Engineer: The target is a TlpA family protein disulfide reductase from unclassified Elusimicrobiota.

Target sequence: MKKARGFLAARWRTLAGVSVVLAGGYWMGVWLGPHPQDFSEAPSVAADFALPDLSGKTVRLSDFKGRVVLVDFWATWCGPCLEELPDLKALYSKYKDLGFTIVGISMDDDGKEVVSPFVKENQVPYPILLAGLEPVEGFPVRGLPTAYLIDRRGFIVKKYFGFKFLEQLDKDVSALLSPGAKL

Starting minibinder: QKLTKKELRDGLYYYTMFDNWLFLNGLSGKLTAEESKEMFREFAKEKGWDEELAIRYFEEIVLKNQ

The predicted pose of the binder on its target:
């Protein structure tokens, strides 16, 4: 009957589709699905990667033990990664003194030759490590950006595939930093 | 045996561009795996990219990594 053809027809035009279509089932679909989108797996212990930073120093995930860590996989050629950067800098600035950090892992094949100038020019304030195209065990990446939220005990508690909104990140991070009261 | 280093690099780039295109068009999270695969192939074709590599990357990396 109706197939995916409508999708193809609608969409070569990146024209802004002022998306009247959005009115439809988007909102209703969300709250009809009681299943956690988080893939029904329990939190798992994050593997302890060891990767060079921009100076060639080896940095391990375990160097951040006791903090909430957002491990963010990105690349200089990744448009949505660049669009997130101001939000990640704001998130870092907000929580860095409360036991939070971001660890950016570059997937750039050219390594520090392209990454170092980018980090300097964009004043990236958190650690940047180099993976190139090598798989990071325990952190599968299919596209960019991809991020993993790790609690203070070193458990992966959430995965983000694709662009992510600051509001959601803020909620997730604050929940892990302050389960109780605070000042 | 599966994807070479060059194929992983190209596939990662192709899929990242496609996923960004979905986001910009309000389609993120709104497609089935089969719909996404078909659209990814068409996206690669329009860009003049290797369609067979796009499909192999989707099957070997995207579907297997959730």
């Amino acid at each position: 009957m109706k197939k995916a053809r409508g999708f193809l027809a609608a969409r070569w035009r990146t024209l802004a589709g002022v998306s009247v279509v959005l009115a439809g089932g988007y909102w209703m679909g969300v709250w009809l699905g009681p299943h956690p989108q988080d893939f029904s797996e329990a939190p798992s212990v994050a593997a302890d990667f060891a990767l060079p930073d921009l100076s060639g120093k080896t940095v391990r995930l375990s160097d951040f033990k006791g903090r909430v860590v957002l491990v963010d996989f990105w690349a200089t050629w990744c448009g949505p990664c660049l669009e997130e950067l101001p939000d990640l800098k704001a998130l870092y600035s907000k929580y860095k003194d409360l036991g939070f950090t971001i660890v950016g892992i570059s997937m750039d094949d050219d390594g520090k030759e392209v990454v170092s100038p980018f980090v300097k020019e964009n004043q990236v304030p958190y650690p940047i490590l180099l993976a190139g195209l090598e798989p990071v065990e325990g952190f599968p990446v299919r596209g960019l950006p991809t991020a993993y939220l790790i609690d203070r005990r070193g458990f992966i508690v959430k995965k983000y595939f694709g662009f992510k909104f600051l509001e959601q990140l803020d909620k997730d991070v604050s929940a892990l930093l302050s389960p109780g009261a605070k000042l | 045996q599966k994807l070479t280093k060059k194929e992983l690099r190209d596939g990662l780039y192709y899929y990242t561009m496609f996923d960004n295109w979905l986001f910009l068009n309000g389609l993120s999270g709104k497609l089935t795996a089969e719909e996404s695969k078909e659209m990814f192939r068409e996206f690669a074709k329009e860009k003049g990219w290797d369609e067979e590599l796009a499909i192999r990357y989707f099957e070997e990396i995207v579907l297997k990594n959730q």

Analyst: The complexes are all models, so every binding outcome is a prediction rather than a measurement.

Engineer: What does K30Y/I61M do to the binder? K30 sits in a loop with no steady contact, and I61 in helix 3 rests against the target's R142.

Analyst: Binding is expected to stay about the same, so the starting sequence remains the working design. The binder shifts, with Y30 grazing target G33 and M61 grazing target V141 and R142. Neither original side chain seems essential.

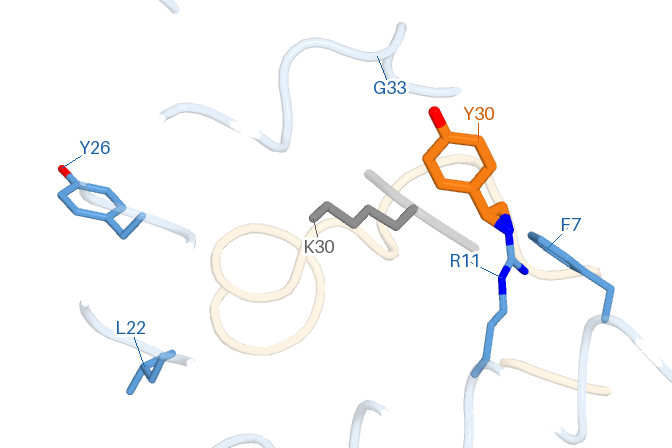
K30Y near target F7, Y26 and G33, with the old side chain gray, the new one orange and target residues blue. Throughout, dashed lines are the polar contacts of just the one model drawn; a bond that most other predictions lack is treated as absent in the text.

Engineer: How about L12D/F23L, both in helix 1? L12 nestles against target W77, M107, G143 and L144, while F23 meets target F163 and F165.

Analyst: That is expected to hurt badly, and no reliable binding arrangement emerges. Burying aspartate's charge in a greasy pocket is a likely cause, though this pair can't separate the two changes.

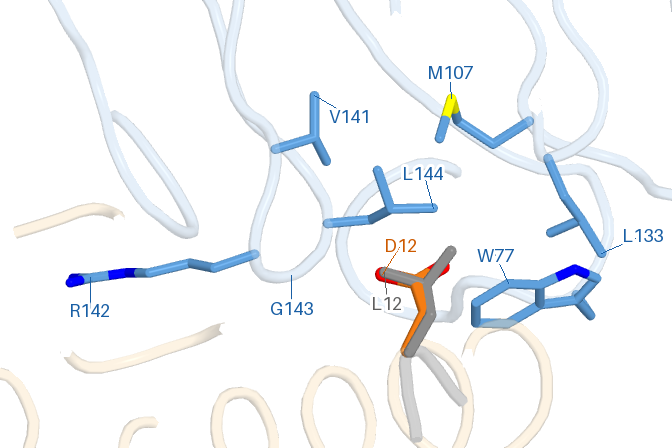
L12D overlaid on the earlier pose, among target W77, M107 and L144.

Engineer: And K5G/E42R? K5 in helix 1 lies against target L133, and E42 in helix 2 has no regular partner.

Analyst: Little difference is predicted, so neither is kept. G5 only brushes L133, and R42 finds no steady partner either. The lysine's packing looks dispensable.

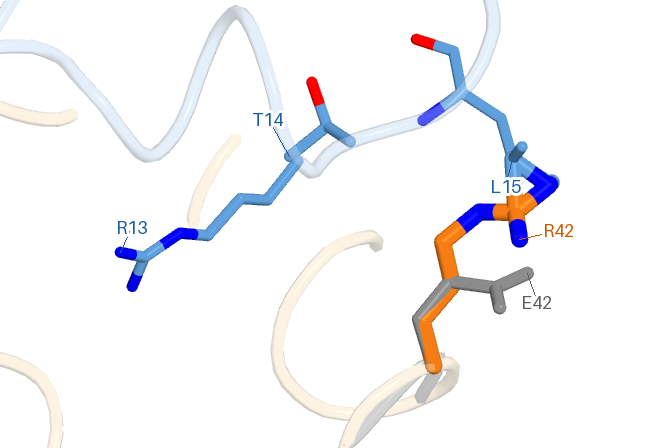
E42R near target R13, T14 and L15, with the old binder overlaid on the new pose.

Engineer: Take Y15N/Q66V. Y15 in helix 1 leans on target R142, which Q66, at the binder's tail, just grazes.

Analyst: The pair is expected to hurt a great deal and is dropped. N15 hydrogen-bonds to the R142 backbone, while V66 skims target E41 and R142. An aromatic ring gives arginine a broad face to lie against, and the new bond may be a poor substitute.

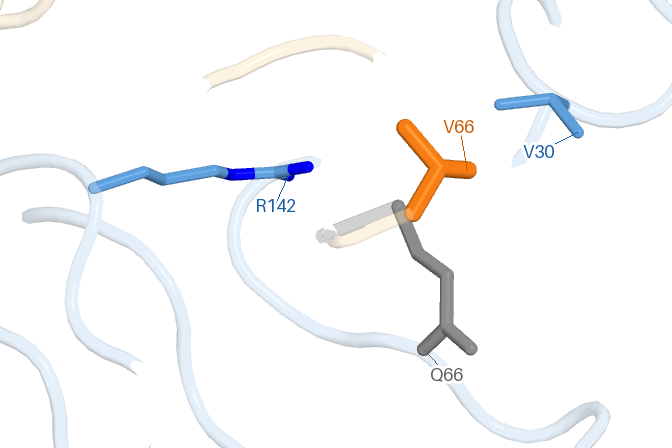
Q66V near target V30 and R142, with the old binder overlaid on the new pose.

Engineer: What about Y57Q/Q66D? Y57 in helix 3 both presses against target R142 and hydrogen-bonds to its backbone, whereas Q66 hardly reaches it.

Analyst: These are expected to hurt severely, and the model can't place the binder with confidence. I suspect the loss of tyrosine, which supplies packing and a hydrogen bond together, but Q66D may contribute.

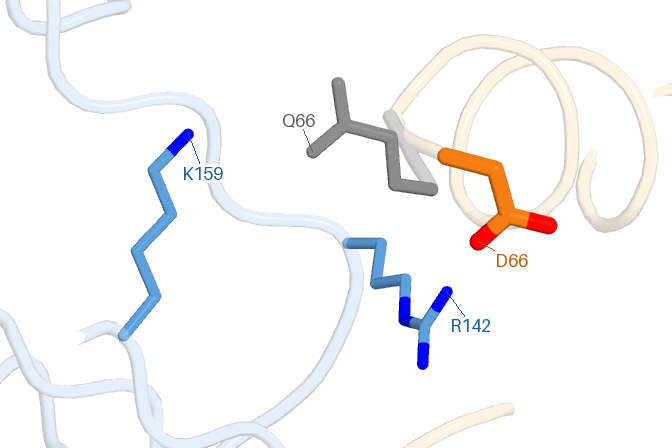
Q66D overlaid on the earlier pose, near target R142 and K159.

Engineer: R9A/K30N? R9 in helix 1 forms a salt bridge with target D109 and touches L133. K30 has no steady contact.

Analyst: Predicted binding hardly moves, and the working design stands. A9 still meets L133, N30 stays free, and binder F23 picks up target H35 as the pose adjusts. The salt bridge seems optional, perhaps because water competes for those charges.

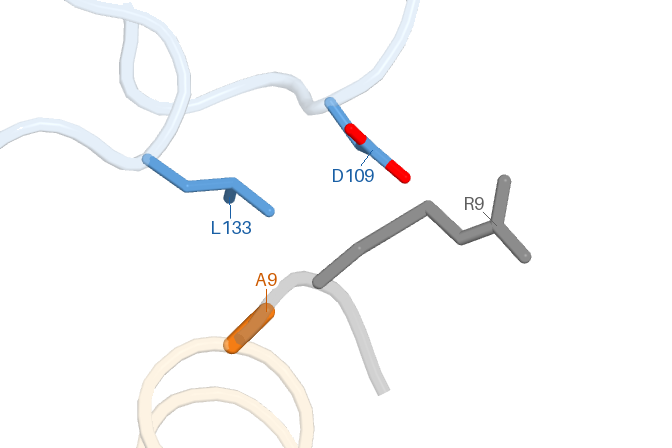
R9A beside target D109 and L133.

Engineer: What happens with L12W/N20W? L12 occupies the pocket by target W77 and M107, and N20, further along helix 1, touches target P80.

Analyst: They are expected to hurt, so both are set aside. W12 contacts target M107 and L133 and bonds to the V141 backbone, but loses W77, G143 and L144. W20 reaches target P80 and F163. Tryptophan may be too bulky to sit where leucine does, though either change could be responsible.

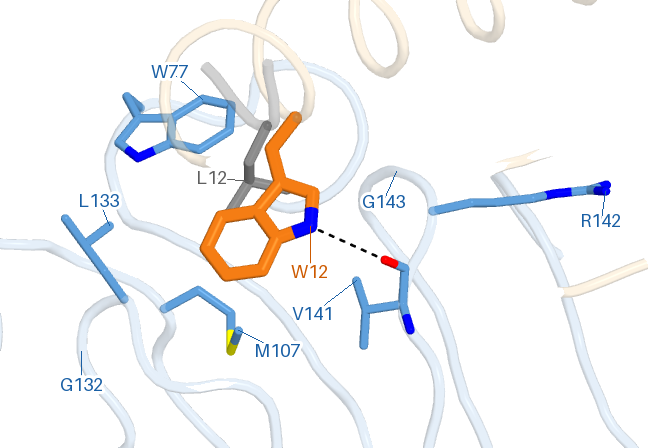
L12W among target W77, M107, L133 and V141.

Engineer: Consider L12D/T16Y. Next to L12's pocket, T16 in helix 1 fits against target W77 and L144 and hydrogen-bonds to the L144 backbone.

Analyst: This is expected to hurt heavily, with no dependable pose. Both changes look disruptive, since one puts charge on a hydrophobic surface and the other forces a large ring into a threonine-sized space.

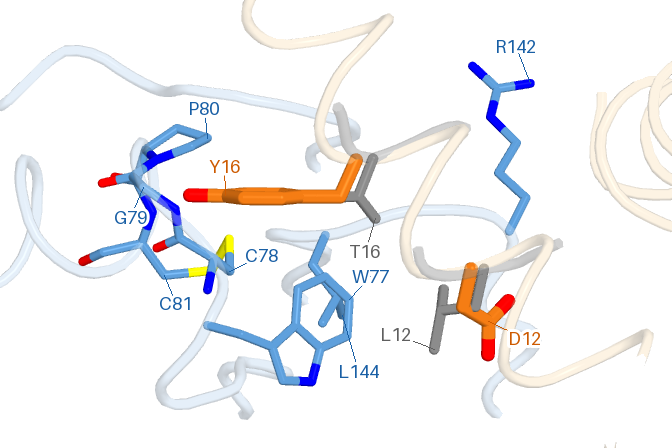
T16Y and L12D overlaid on the earlier pose, near target W77, P80 and L144.

Engineer: And Y15R/I61M? Both original residues rest on target R142.

Analyst: Expect that to hurt greatly as well. R15 only skims target R142 and G143, and M61 skims R142. Binder Y57 loses its packing on R142, and F23 comes off target F163. Since I61M is tolerated alongside K30Y, Y15R is the likelier cause, removing the ring and setting one positive charge beside another.

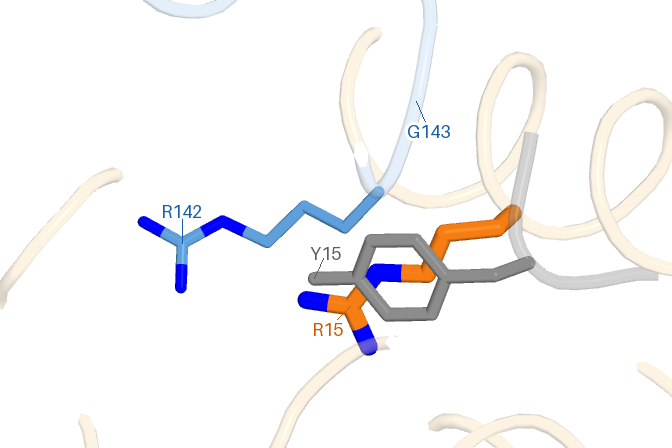
Y15R beside target R142 and G143.

Engineer: How does K5M/L12A fare? K5 touches target L133, and L12 fills the pocket lined by target W77, M107, G143 and L144.

Analyst: It is expected to hurt sharply, leaving the binder's placement uncertain. Position 5 tolerates even glycine, so suspicion falls on alanine leaving the pocket underfilled. Leucine appears to offer both the size and the hydrophobicity this spot favors.

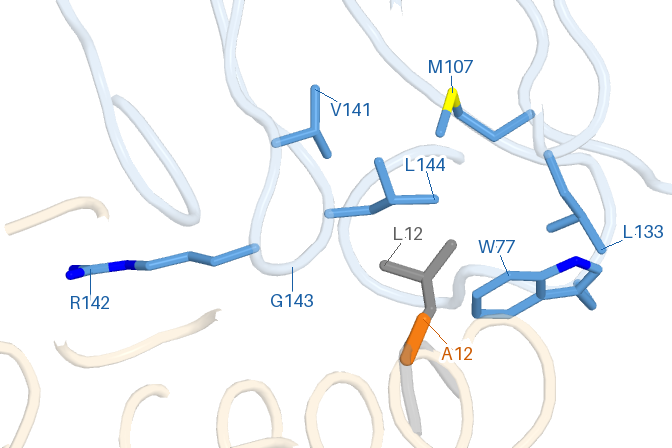
L12A overlaid on the earlier pose, among target W77, M107 and L144.

Engineer: What of T16Y/N65E? T16 contacts target W77 and bonds to the L144 backbone, while N65 in the tail rests on target P140.

Analyst: Again the changes are expected to hurt badly, and no convincing complex forms. T16Y now fares poorly with L12 intact, which supports crowding at position 16, although N65E isn't cleared.

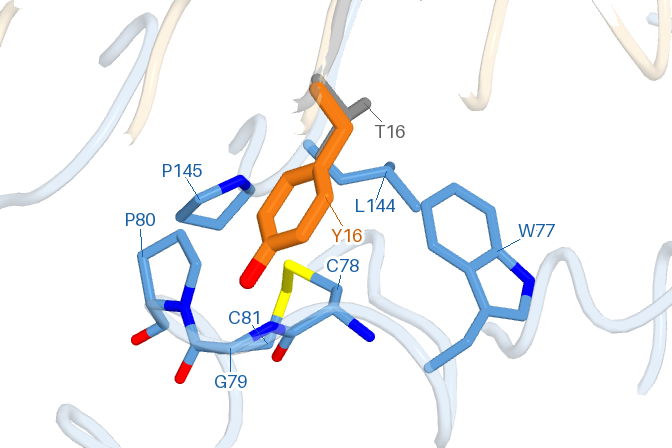
T16Y overlaid on the earlier pose, near target W77, C78 and L144.

Engineer: Now M39W/Q66Y. M39 in helix 2 lies on target F7, and Q66 grazes target R142.

Analyst: The prediction is essentially unchanged, so neither is adopted. W39 spreads over target G6, F7 and A10, binder W21 also reaches F7, and Y66 still only brushes R142. Extra contact near the target's N-terminus apparently earns little.

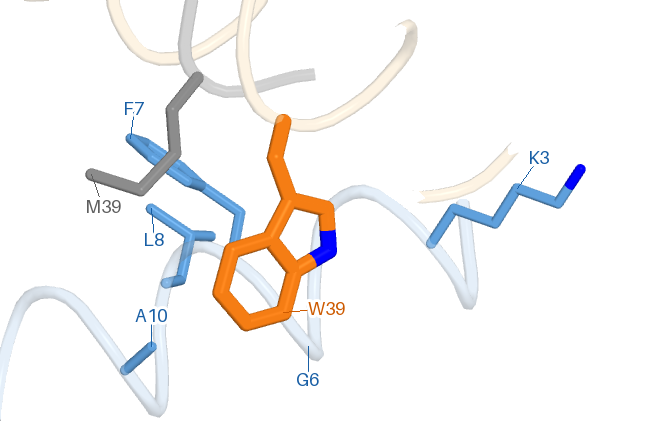
M39W beside target G6, F7 and A10.

Engineer: T16I/Y57R? Each original residue combines packing with a bond to the target backbone, T16 at L144 and Y57 at R142.

Analyst: Together they are expected to hurt severely, and the pose is unresolved. Isoleucine is branched like threonine but larger and without the hydroxyl, while arginine at 57 would face the target's own arginine. Either could explain it.

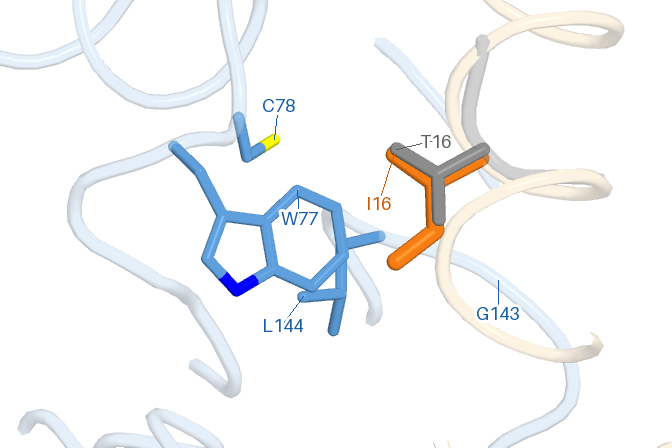
T16I overlaid on the earlier pose, near target W77, G143 and L144.

Engineer: What about F23L/Q66L? F23 lies against target F163 and F165, and Q66 has just its light touch on target R142.

Analyst: This pair is expected to help, and it becomes the working design. L23 contacts target G162 and F163, while L66 still merely grazes R142. As the binder shifts, its N20 gains hydrogen bonds to the backbone of target L144 and F163. A smaller side chain at 23 may let helix 1 settle closer, though neither change is isolated. It also points to L12D as the trouble in L12D/F23L.

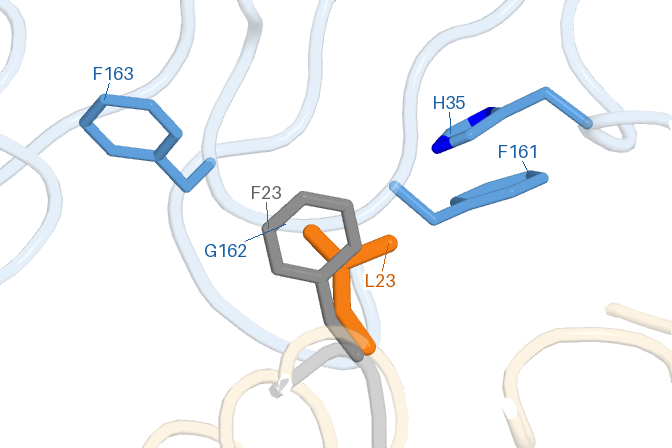
F23L near target F161, G162 and F163, with the old binder overlaid on the new pose.

Engineer: From there, N20M/E42Y? N20 has those backbone bonds and touches target P80. E42 now rests on target W12.

Analyst: They are expected to hurt and aren't carried forward. M20 keeps P80 but loses the bonds, and Y42 stays on W12. Binder N25 gains contact with target L15 and a hydrogen bond to S19, evidently without making up the difference. Asparagine's amide is probably what is missed.

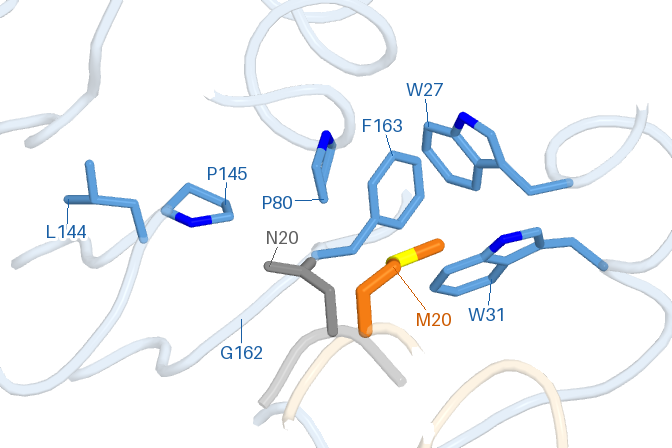
N20M among target P80, L144 and F163.

Engineer: And L23V/W49F? L23 meets target G162 and F163, while W49 sits in a loop without steady target contact.

Analyst: Those are expected to help, so both enter the working design. V23 lies against target G162 and F165 in a shifted pose, and F49 remains off the interface. A compact hydrophobic residue may suit this patch, but W49F could also be acting through the binder's own fold.

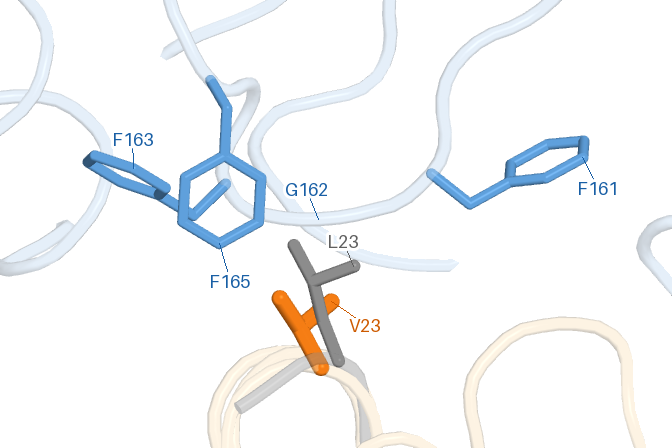
L23V near target G162, F163 and F165, with the old binder overlaid on the new pose.

Engineer: What does A33L/I61L do? A33 in helix 2 has no steady partner, and I61 now only brushes target V141 and R142.

Analyst: It is expected to hurt considerably, a large loss that leaves the working design in place. L33 makes no steady contact, L61 settles on R142, and binder R9 gains target L133, but V23 loses target G162 and F165. That loss may matter, though the contacts don't show which change moves the binder.

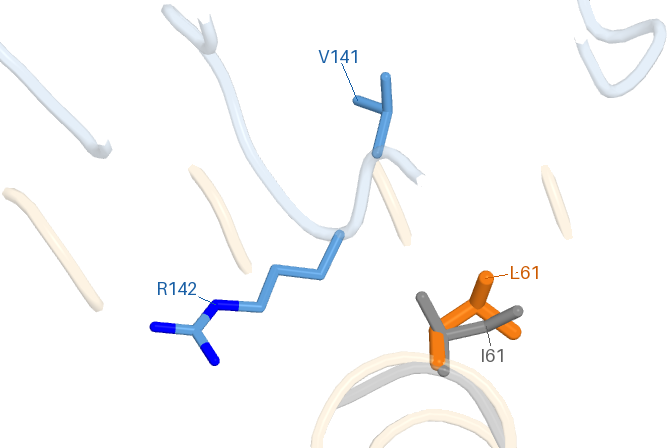
I61L beside target V141 and R142, with the old binder overlaid on the new pose.

Engineer: How about N20Y/S28A? N20 touches target P80 and bonds to the L144 and F163 backbone. S28, in a loop, grazes target F161.

Analyst: The changes are expected to hurt, and both are dropped. Y20 lies against P80 and F163 without the hydrogen bonds, and A28 has no steady contact. Binder Y15 gains target G143, while V23 loses G162. Like tryptophan and methionine, tyrosine seems a poor replacement for a small amide here.

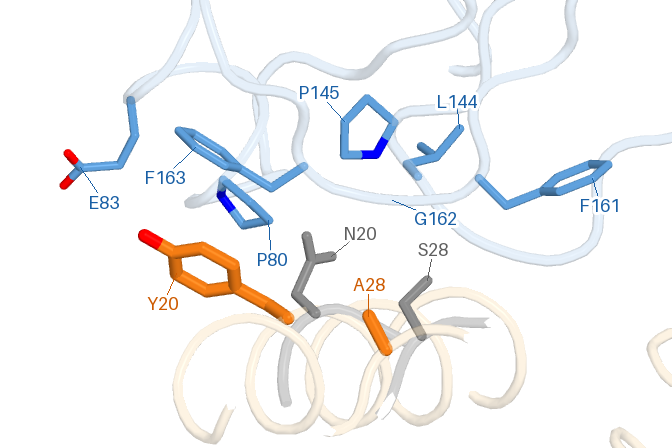
N20Y and S28A near target P80, L144, F161 and F163.

Engineer: Which design comes out best overall?

Analyst: The one carrying F23V/W49F/Q66L relative to the start. It is predicted to bind far better, with a confidently modeled interface.

Final sequence: QKLTKKELRDGLYYYTMFDNWLVLNGLSGKLTAEESKEMFREFAKEKGFDEELAIRYFEEIVLKNL

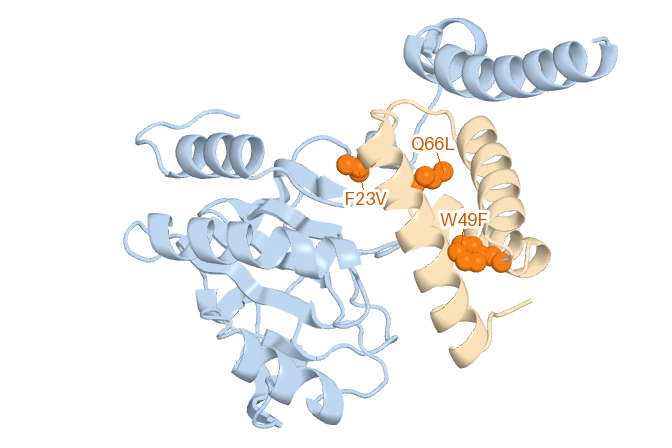
The whole final complex, with the target pale blue, the binder pale orange and side chains that differ from the start as orange spheres.

Engineer: So what does this target want from a binder?

Analyst: The changes come in pairs, so single positions are inferences, but the predictions favor helix 1 lying along target W77 and the stretch from R142 to L144. On the binder, that means a medium hydrophobic leucine at 12, a small hydroxyl-bearing threonine at 16 to bond with the target's L144 backbone, and an asparagine at 20 to reach the backbone of L144 and F163. They also favor tyrosines at 15 and 57 against target R142, and a compact hydrophobic residue such as valine at 23, by target G162 and F165.

Binder positions 5, 9, 30 and 39 look more forgiving. The predictions argue against charge or a marked size change at 12, extra bulk at 16 or 20, and trading either tyrosine for an amide or an arginine. They favor preserving close fit and backbone hydrogen bonds over adding contacts at the edges.